# Nanobody mutations against an HMA domain-containing protein

The covered surface of the target, an HMA domain-containing protein from Methanosarcinales, centred on an exposed strand in which basic and hydrophobic side chains mingled. A loop led into this strand, and a second strand and a helix lay nearby. The binder, a 126-residue nanobody, ran its CDR3 along the exposed strand and approached from the side with CDR2.

Target sequence: MVMRTLEIRKIRFLIPHDRIDDVVSRIKEINKALEITVKGDEVQVAGDLRNAKMRKSILKLLWGESYG

Starting nanobody: QVQLVESGGGLVQPGGSLRLSCAASGSNFSENAMGWYRQAPGKQRELVAHIYSSGITTYADSVKGRFTISRDNAKNTVYLQMNSLKPEDTAVYYCNEELSLTRGGVSVSLESDDSWGQGTQVTVSS

This is the structural model for those sequences.
């Protein structure tokens, strides 16, 4: 039982610096209402993250490109 | 299911130091990220320091160079070393556990907003 994931408020992740602009732009395309903060190589995405399809799209963006 | 207990707060003069501790009970501490937050009266809770399960750390600009987050996975404990304290650091400090998901060497931390402990009070005053 994962009760804490029902209230997801932020997603944080570290990615290579040269991927940041592309990743930020693509997350905004998924949901323009999300607040994105970039600090060095860390990206924070905040907002209404309860939608599982939206979270999956964000994670696929991060992980699908990392496998190559 | 995870219980988090903050300690180490107190009254200290400007320029002083404190070390906060957060003891976690429950499974998977070493697999999760941890964060320290603070909330002053009438203000929103803010993240001050975060440590990924990998050990990589990040800080709010207001505390960079003065605060250090660390973890001891054998003791299920996260620490916040607070140096060069200022009156504006006065707040209740909370720790929180963040679910980590890792795939292909990329870690993602998910911050939940569903439970917070009592916190530990830090007061910086002459």
């Amino acid at each position: 039982m994962v009760m804490r994931t029902l209230e997801i408020r932020k997603i944080r992740f570290l990615i290579p610096h040269d991927r940041i602009d592309d990743v930020v732009s693509r997350i905004k395309e998924i949901n323009k209402a999300l607040e994105i903060t970039v600090k060095g190589d860390e990206v924070q995405v905040a907002g209404d993250l309860r939608n599982a399809k939206m979270r999956k799209s964000i994670l696929k963006l991060l992980w699908g490109e990392s496998y190559g | 299911q995870v219980q988090l207990v903050e300690s180490g707060g107190g009254l200290v003069q400007p320029g002083g130091s404190l070390r906060l501790s957060c003891a976690a009970s429950g499974s998977n501490f070493s697999e999760n990220a941890m964060g320290w937050y603070r909330q002053a009266p009438g203000k929103q809770r803010e993240l001050v320091a975060h440590i990924y399960s990998s050990g990589i750390t990040t800080y709010a600009d207001s505390v960079k160079g003065r605060f250090t987050i660390s973890r001891d996975n054998a003791k299920n404990t996260v620490y916040l070393q607070m140096n060069s304290l200022k009156p504006e650091d006065t707040a209740v400090y909370y720790c929180n556990e963040e679910l980590s998901l890792t795939r292909g060497g990329v870690s993602v931390s998910l911050e939940s907003d569903d439970s917070w402990g009592q916190g530990t009070q830090v007061t910086v005053s002459s």

Every structure and binding outcome described here was computed, and none was measured. Each step mutated the working design, the best nanobody so far, and was compared with it. Numbering is sequential along each chain and follows no antibody scheme.

## Hydrophobic contacts of CDR2 and CDR3

Step 1 introduced Leu101Pro and Leu110Lys into CDR3, and predicted affinity fell. Binder Leu101 had rested on target Trp63, and Leu110 on target Ile8 and Ile11. The variant could not be placed reliably, so its contacts were unknown. Proline may have bent the loop, or a charged lysine may have suited the isoleucines poorly.

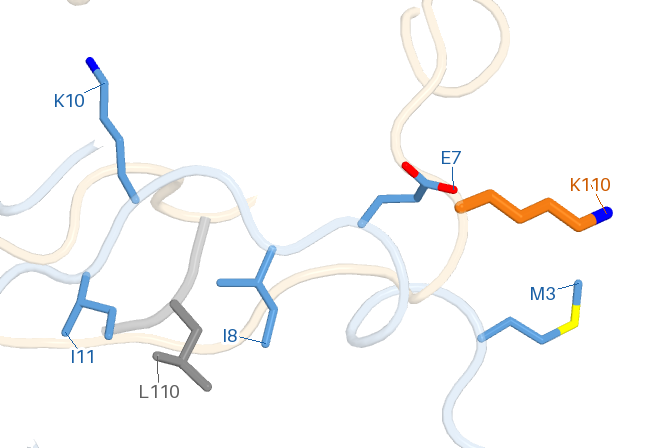
Leu110Lys near target Ile8 and Ile11, with the variant laid onto the earlier pose (old side chain gray, new one orange, target residues blue). Each close-up shows one of several predicted models, with close polar atoms joined by dashes; the discussion ignores those that don't recur across predictions.

In step 2, Tyr52Leu in CDR2 and Arg103Phe in CDR3 were predicted to impair binding. Binder Tyr52 had lain against target Leu14 and hydrogen-bonded to target Glu42, while Arg103 had leaned on target Trp63 and Tyr67. Again no dependable pose emerged. Both replacements were purely hydrophobic, so the loss of polar groups was a plausible cause.

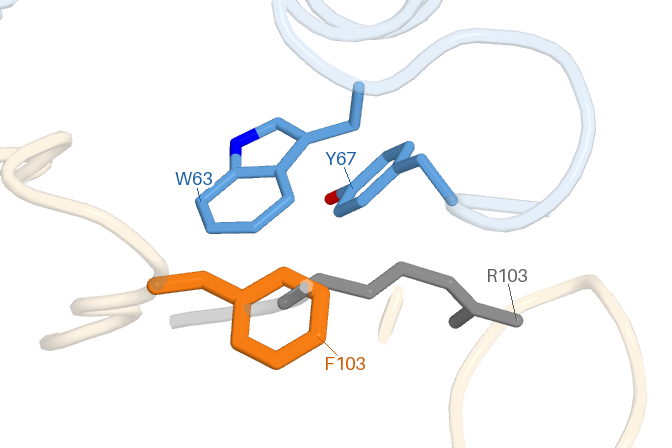
Arg103Phe with target Trp63 and Tyr67.

With Ile56Lys in CDR2 and Asp114Asn in CDR3, step 3 raised predicted affinity. Lys56 kept the isoleucine's contact with target Leu14, as lysine's long carbon chain allows. Asn114 gave up a salt bridge to target Arg4 and only grazed that residue and Leu6. Meanwhile, binder Ser107 gained a backbone hydrogen bond with target Leu14, and Ser112 settled against target Leu6. A closer fit along the strand may have outweighed the lost bridge. Both mutations were carried forward.

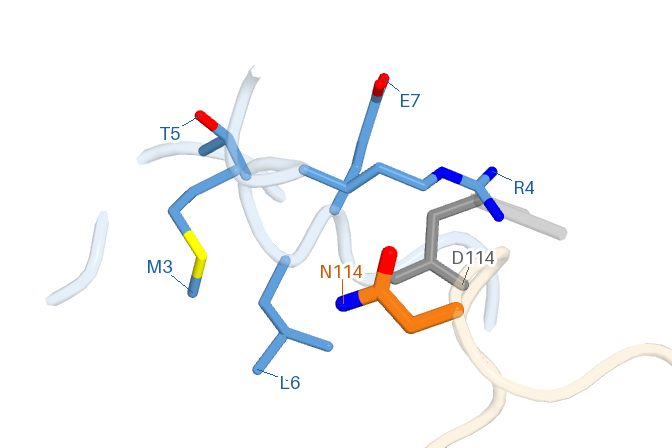
Asp114Asn beside target Arg4 and Leu6.

Step 4 combined Leu101Tyr and Thr102Ser in CDR3, and predicted affinity rose. Tyr101 sat on target Trp63 as the leucine had, now offering a ring to the indole, while position 102 had no lasting contact before or after. A backbone hydrogen bond to Trp63 passed from binder Val106 to Arg103, and binder Glu111 came to lie against target Arg12. Aromatic packing may have helped, though the mutations were not separated. Both joined the working design.

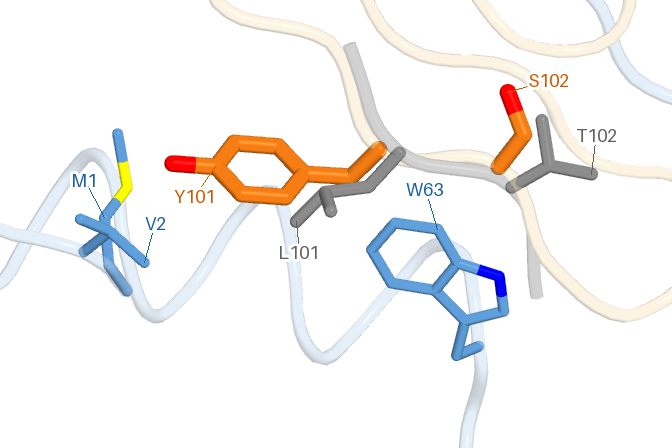
Leu101Tyr and Thr102Ser, with target Trp63, Met1 and Val2.

## The basic strand and its flanks

Predicted affinity was far lower after step 5, Thr58Asn in CDR2 with Glu111Tyr in CDR3. Asn58 preserved the hydrogen bond to target Glu42 but lost the threonine's contact with target Leu14. Tyr111 still paired with the backbone of target Arg9 and Lys10, but had no charge to sustain the salt bridge to target Arg12. Either loss could have contributed.

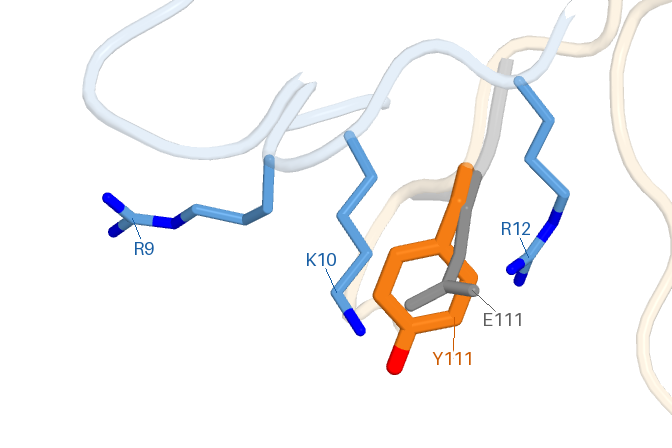
Glu111Tyr among target Arg9, Lys10 and Arg12.

Step 6, Glu111Asp with Ser112Asp, was predicted to impair binding severely. The shorter Asp111 retained the bridge to target Arg12 but lost the backbone bond with target Arg9. Whereas Ser112 had nestled against target Leu6 and Ile8, Asp112 merely brushed target Glu7, and binder Asp113 lost its salt bridge to Arg9. A carboxylate between hydrophobic residues and another acid may have unsettled this stretch.

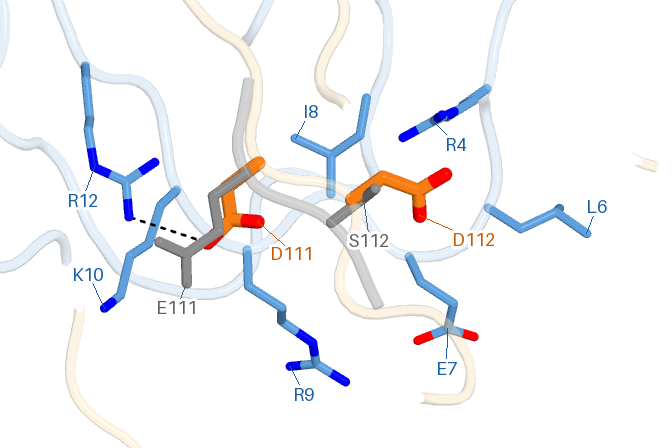
Glu111Asp and Ser112Asp along target Leu6 to Lys10 and Arg12.

Arg103Pro and Ser109Ala, in step 7, made predicted affinity fall sharply. Pro103 still touched target Trp63, but the arginine's backbone hydrogen bond to it and salt bridge to target Glu65 were gone; proline has neither an amide hydrogen nor a charge. Ala109 kept the backbone pairing with target Arg12. Binder Val106 also left Trp63, and Ser112 left target Leu6. The contacts pointed toward the proline, without excluding a cost from the alanine.

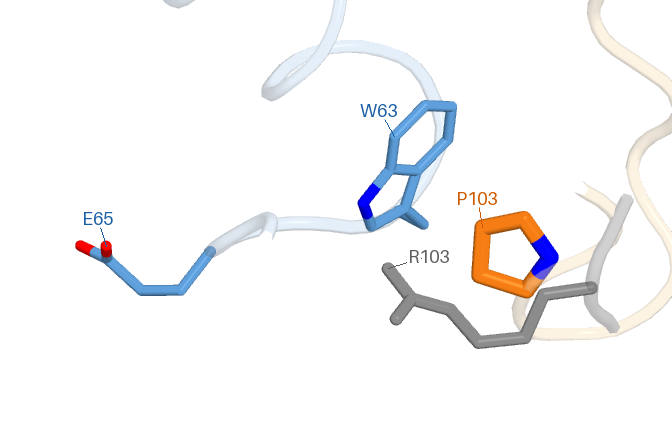
Arg103Pro with target Trp63 and Glu65.

Step 8 tried Tyr52Phe with the CDR3 mutation Glu98Asp, and predicted affinity was lower. Phe52 stayed against target Arg12 and Leu14 but lost contact with target Phe13 and, lacking a hydroxyl, the hydrogen bond to target Glu42. The shorter Asp98 scarcely reached Arg12, with which the glutamate had formed a salt bridge. These conservative mutations thus each removed a polar link, and their costs could not be told apart.

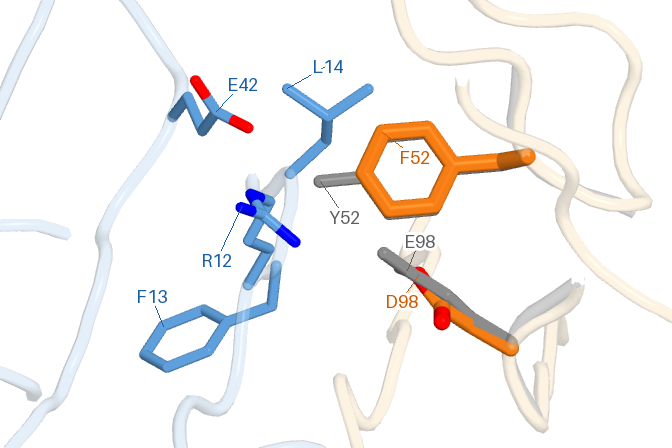
Tyr52Phe and Glu98Asp around target Arg12, Phe13, Leu14 and Glu42.

Tyr101Trp and Ser112Lys left predicted affinity essentially unchanged in step 9, and neither was kept. Trp101 took over the tyrosine's contact with target Trp63. Lys112 exchanged the serine's fit against target Leu6 and Ile8 for glancing contacts with Glu7, Ile8 and Arg9. Both seemed tolerable, unless one masked the other.

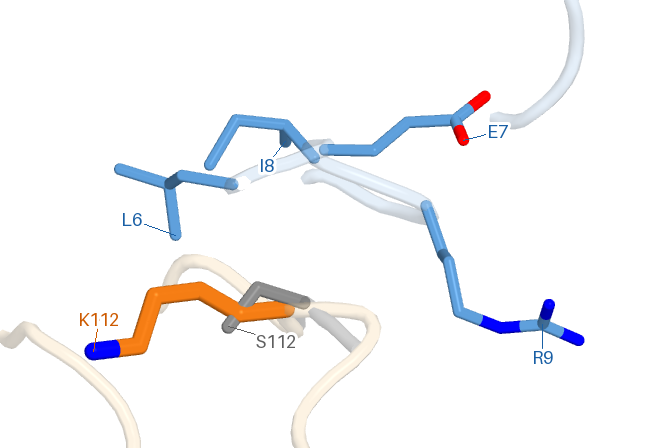
Ser112Lys beside target Leu6, Glu7, Ile8 and Arg9.

Predicted affinity also held level in step 10, Glu111Asp with Ser112Tyr, so the working design stood. Asp111 lay less closely on target Arg12 than the glutamate, but kept the salt bridge and the backbone pairing with target Arg9 and Lys10. Tyr112 covered target Leu6 and Ile8, as serine had. The contrast with step 6 suggested that Asp112 had been the main liability there, although tyrosine might have offset a cost from Asp111.

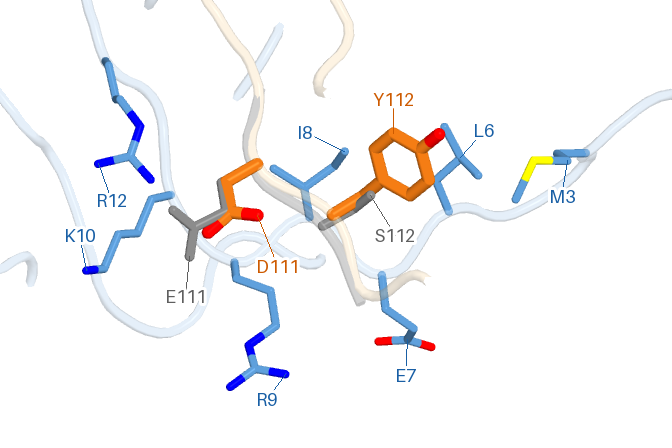
Glu111Asp and Ser112Tyr along target Leu6 to Lys10 and Arg12.

Step 11, Ser109Thr alone, was predicted to improve binding, and was adopted. The backbone pairing with target Arg12 was unchanged. Binder Glu98 and Asp113 lost their salt bridges to target Arg12 and Arg9, respectively, and Glu111 lay less closely on Arg12, so the contacts did not explain the gain. Threonine is branched at its beta carbon and favors extended backbones, which may have readied CDR3 for strand pairing.

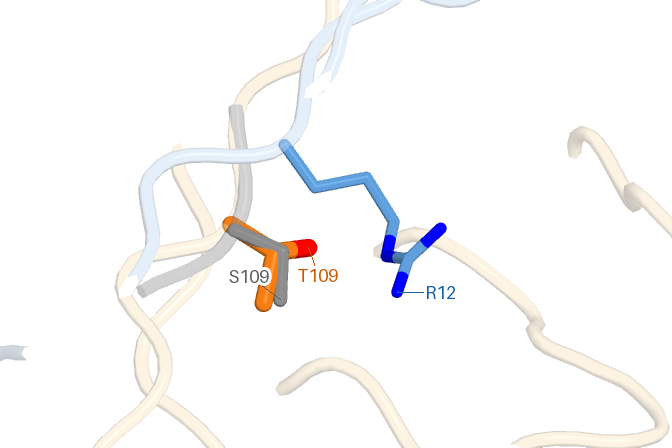
Ser109Thr opposite target Arg12.

## The loop leading into the strand

In step 12, predicted affinity fell with Asn28Asp in CDR1 and Ser112Thr. Position 28 stayed clear of the target. Ser112 by then only skimmed target Glu7, Ile8 and Arg9, whereas Thr112 pressed against Leu6, Glu7 and Ile8, and binder Asp113 regained its bridge to Arg9. These added contacts did not account for the decline.

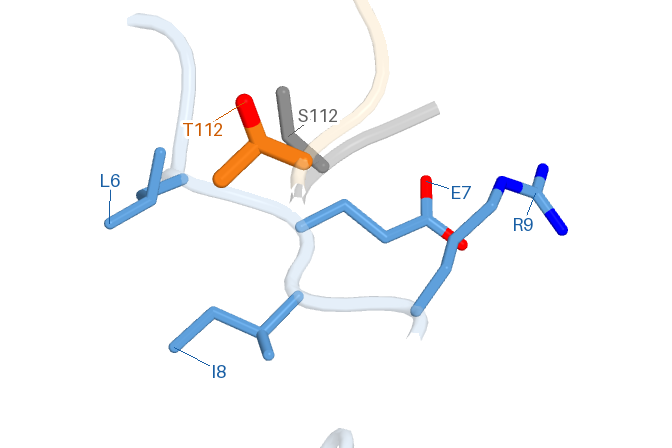
Ser112Thr with target Leu6, Glu7, Ile8 and Arg9.

Ser112Thr on its own, in step 13, gave a much lower predicted affinity. The serine's light contacts gave way to threonine resting on target Ile8. Binder Val106 gained a backbone hydrogen bond to target Trp63, Val108 reached target Leu59, and Asp113 again bridged to target Arg9. The threonine was unfavorable in this background, for reasons the contacts did not reveal.

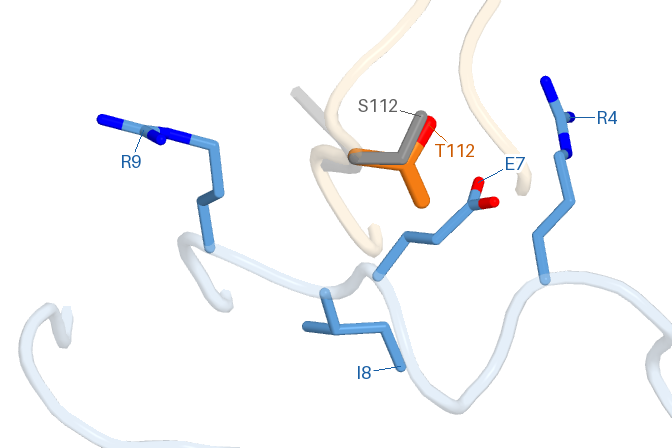
Ser112Thr with target Arg4, Glu7, Ile8 and Arg9.

Step 14 paired Glu31Arg in CDR1 with Ser112Thr and was predicted to impair binding. Neither residue at position 31 engaged the target steadily. Thr112 lay on target Leu6 this time, and binder Thr58 lost contact with target Leu14. The threonine's shifting partners suggested that it had no settled place on this loop.

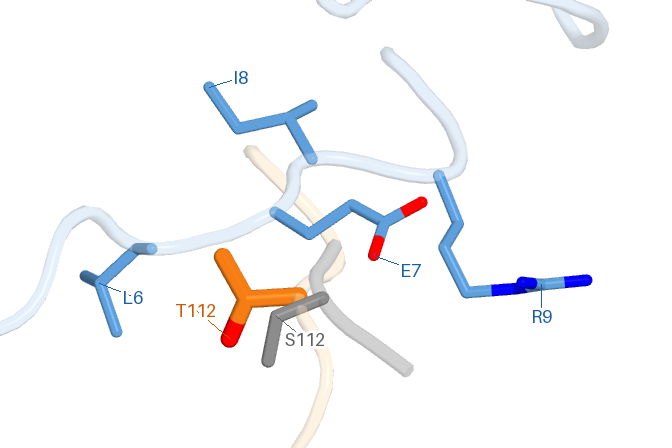
Ser112Thr near target Leu6, Glu7, Ile8 and Arg9.

Predicted affinity rose in step 15, which combined Glu98Asp, Leu99Pro and Ser112Thr. Positions 98 and 99 had no persistent target contact before or after. In place of the serine's faint contacts, Thr112 lay on target Leu6 and formed a backbone hydrogen bond to target Arg9. Since the threonine alone had fared poorly, the gain apparently required one or both companions; proline may have restrained the base of CDR3. All three were carried forward.

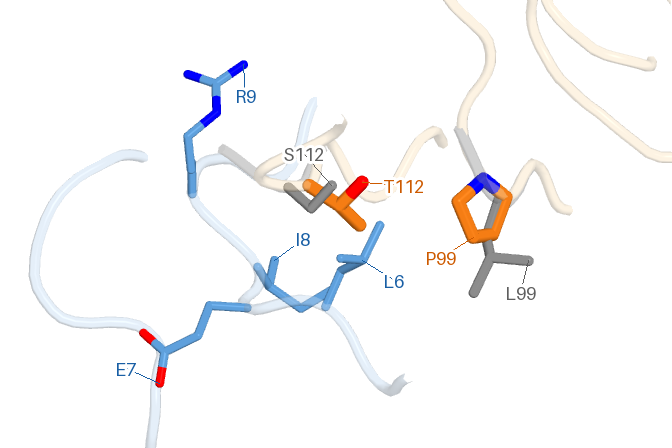
Ser112Thr and Leu99Pro, with target Leu6, Glu7, Ile8 and Arg9.

## The strand's two faces

Step 16 made Thr58Tyr and Thr109Glu, and predicted affinity fell steeply. Binder Thr58 had fitted against target Leu14 and Glu42, hydrogen-bonding to the latter, and Thr109 had paired with the backbone of target Arg12. The variant's position was too uncertain to assign contacts. Tyrosine may have crowded its site, or glutamate, despite the nearby arginine, may have supported the strand less well.

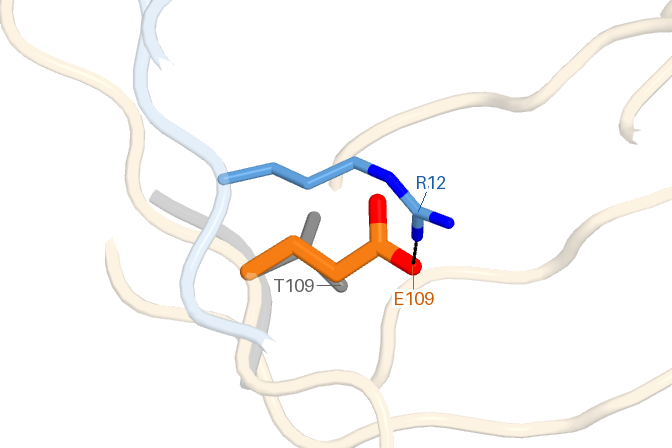
Thr109Glu with target Arg12.

The CDR3 mutations Ser107Glu and Val108Tyr, in step 17, were predicted to impair binding greatly. Glu107 kept the backbone pairing with target Leu14. Tyr108 extended the valine's contacts with target Phe13 and Trp63 to Ile11, Leu59 and Leu62, and binder Asn114 reached target Leu6. However, binder Tyr52 lost target Arg12 and Phe13, and Thr58 lost Leu14. The larger ring may have pried CDR2 away, though the new charge could also have been responsible.

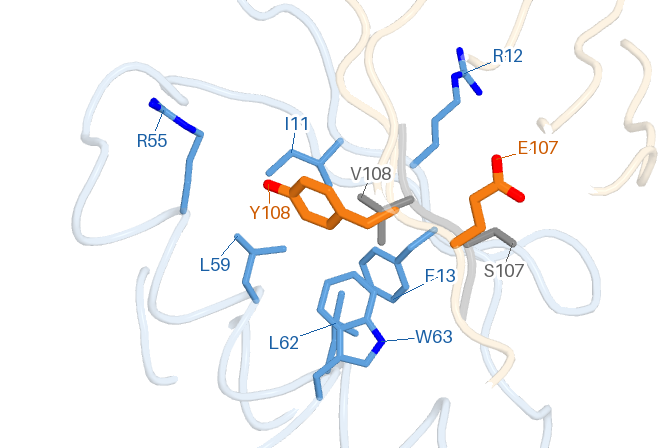
Val108Tyr and Ser107Glu, with target Ile11, Phe13, Leu59, Leu62 and Trp63.

Thr58Val with Glu111Tyr, step 18, left predicted affinity far lower, and no trustworthy complex was obtained. Valine matches threonine's shape but lacks the hydroxyl to bond with target Glu42, and tyrosine could not replace the glutamate's salt bridge to target Arg12. As in step 5, both positions changed together, leaving the blame undivided.

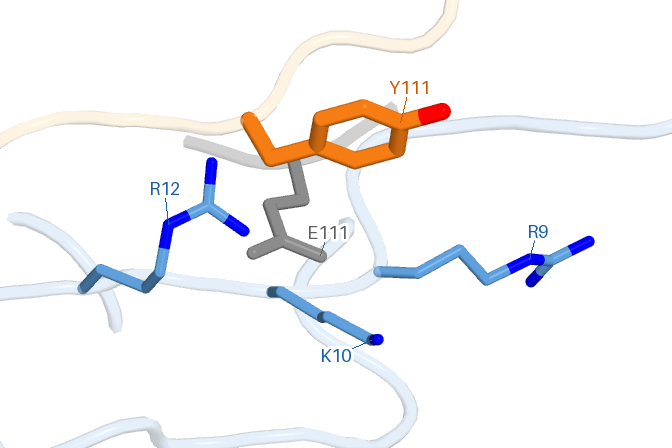
Glu111Tyr with target Arg9, Lys10 and Arg12.

## The whole interface

The best design came from step 15 and carried Ile56Lys, Glu98Asp, Leu99Pro, Leu101Tyr, Thr102Ser, Ser109Thr, Ser112Thr and Asp114Asn. Its predicted affinity was far higher than the starting nanobody's, and its interface was modelled with confidence.

Final nanobody: QVQLVESGGGLVQPGGSLRLSCAASGSNFSENAMGWYRQAPGKQRELVAHIYSSGKTTYADSVKGRFTISRDNAKNTVYLQMNSLKPEDTAVYYCNEDPSYSRGGVSVTLETDNSWGQGTQVTVSS

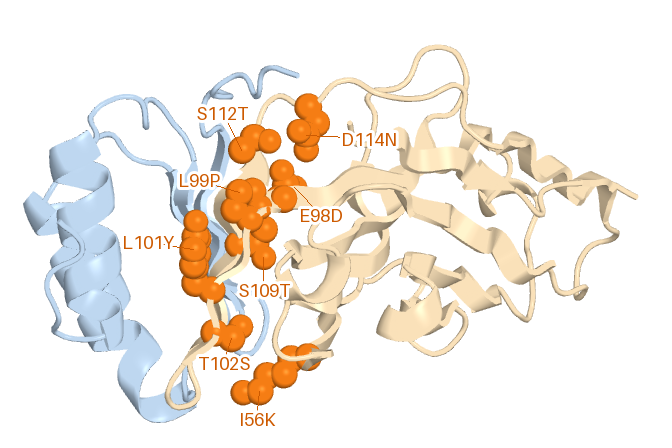
The final complex, with the target pale blue, the binder pale orange and side chains that differ from the start as orange spheres.

Above all, the predictions favored an extended CDR3 whose positions 107, 109, 111 and 113 paired with the target backbone from Leu14 to Glu7. Threonine at 109 was the only gain traced to a single mutation. The better designs kept an acid at binder position 111 for target Arg12, while the salt bridges from binder positions 98 and 114 appeared dispensable.

On the hydrophobic face, the predictions favored binder Leu110 against target Ile8 and Ile11, a compact Val108 against target Phe13 and Trp63, and an aromatic at 101 over Trp63. Binder Arg103 added a backbone bond there and a bridge to target Glu65. In CDR2, Tyr52 and Thr58 combined packing on target Leu14 with hydrogen bonds to target Glu42, and lysine was accommodated at 56.

The predictions disfavored variants that removed those CDR2 hydroxyls, put proline at 101 or 103, charged 110, enlarged 108, or placed an acid at 107, 109 or 112, although each warning came from paired mutations. Threonine at 112 was favored only alongside Asp98 and Pro99, so those three were best treated as a unit.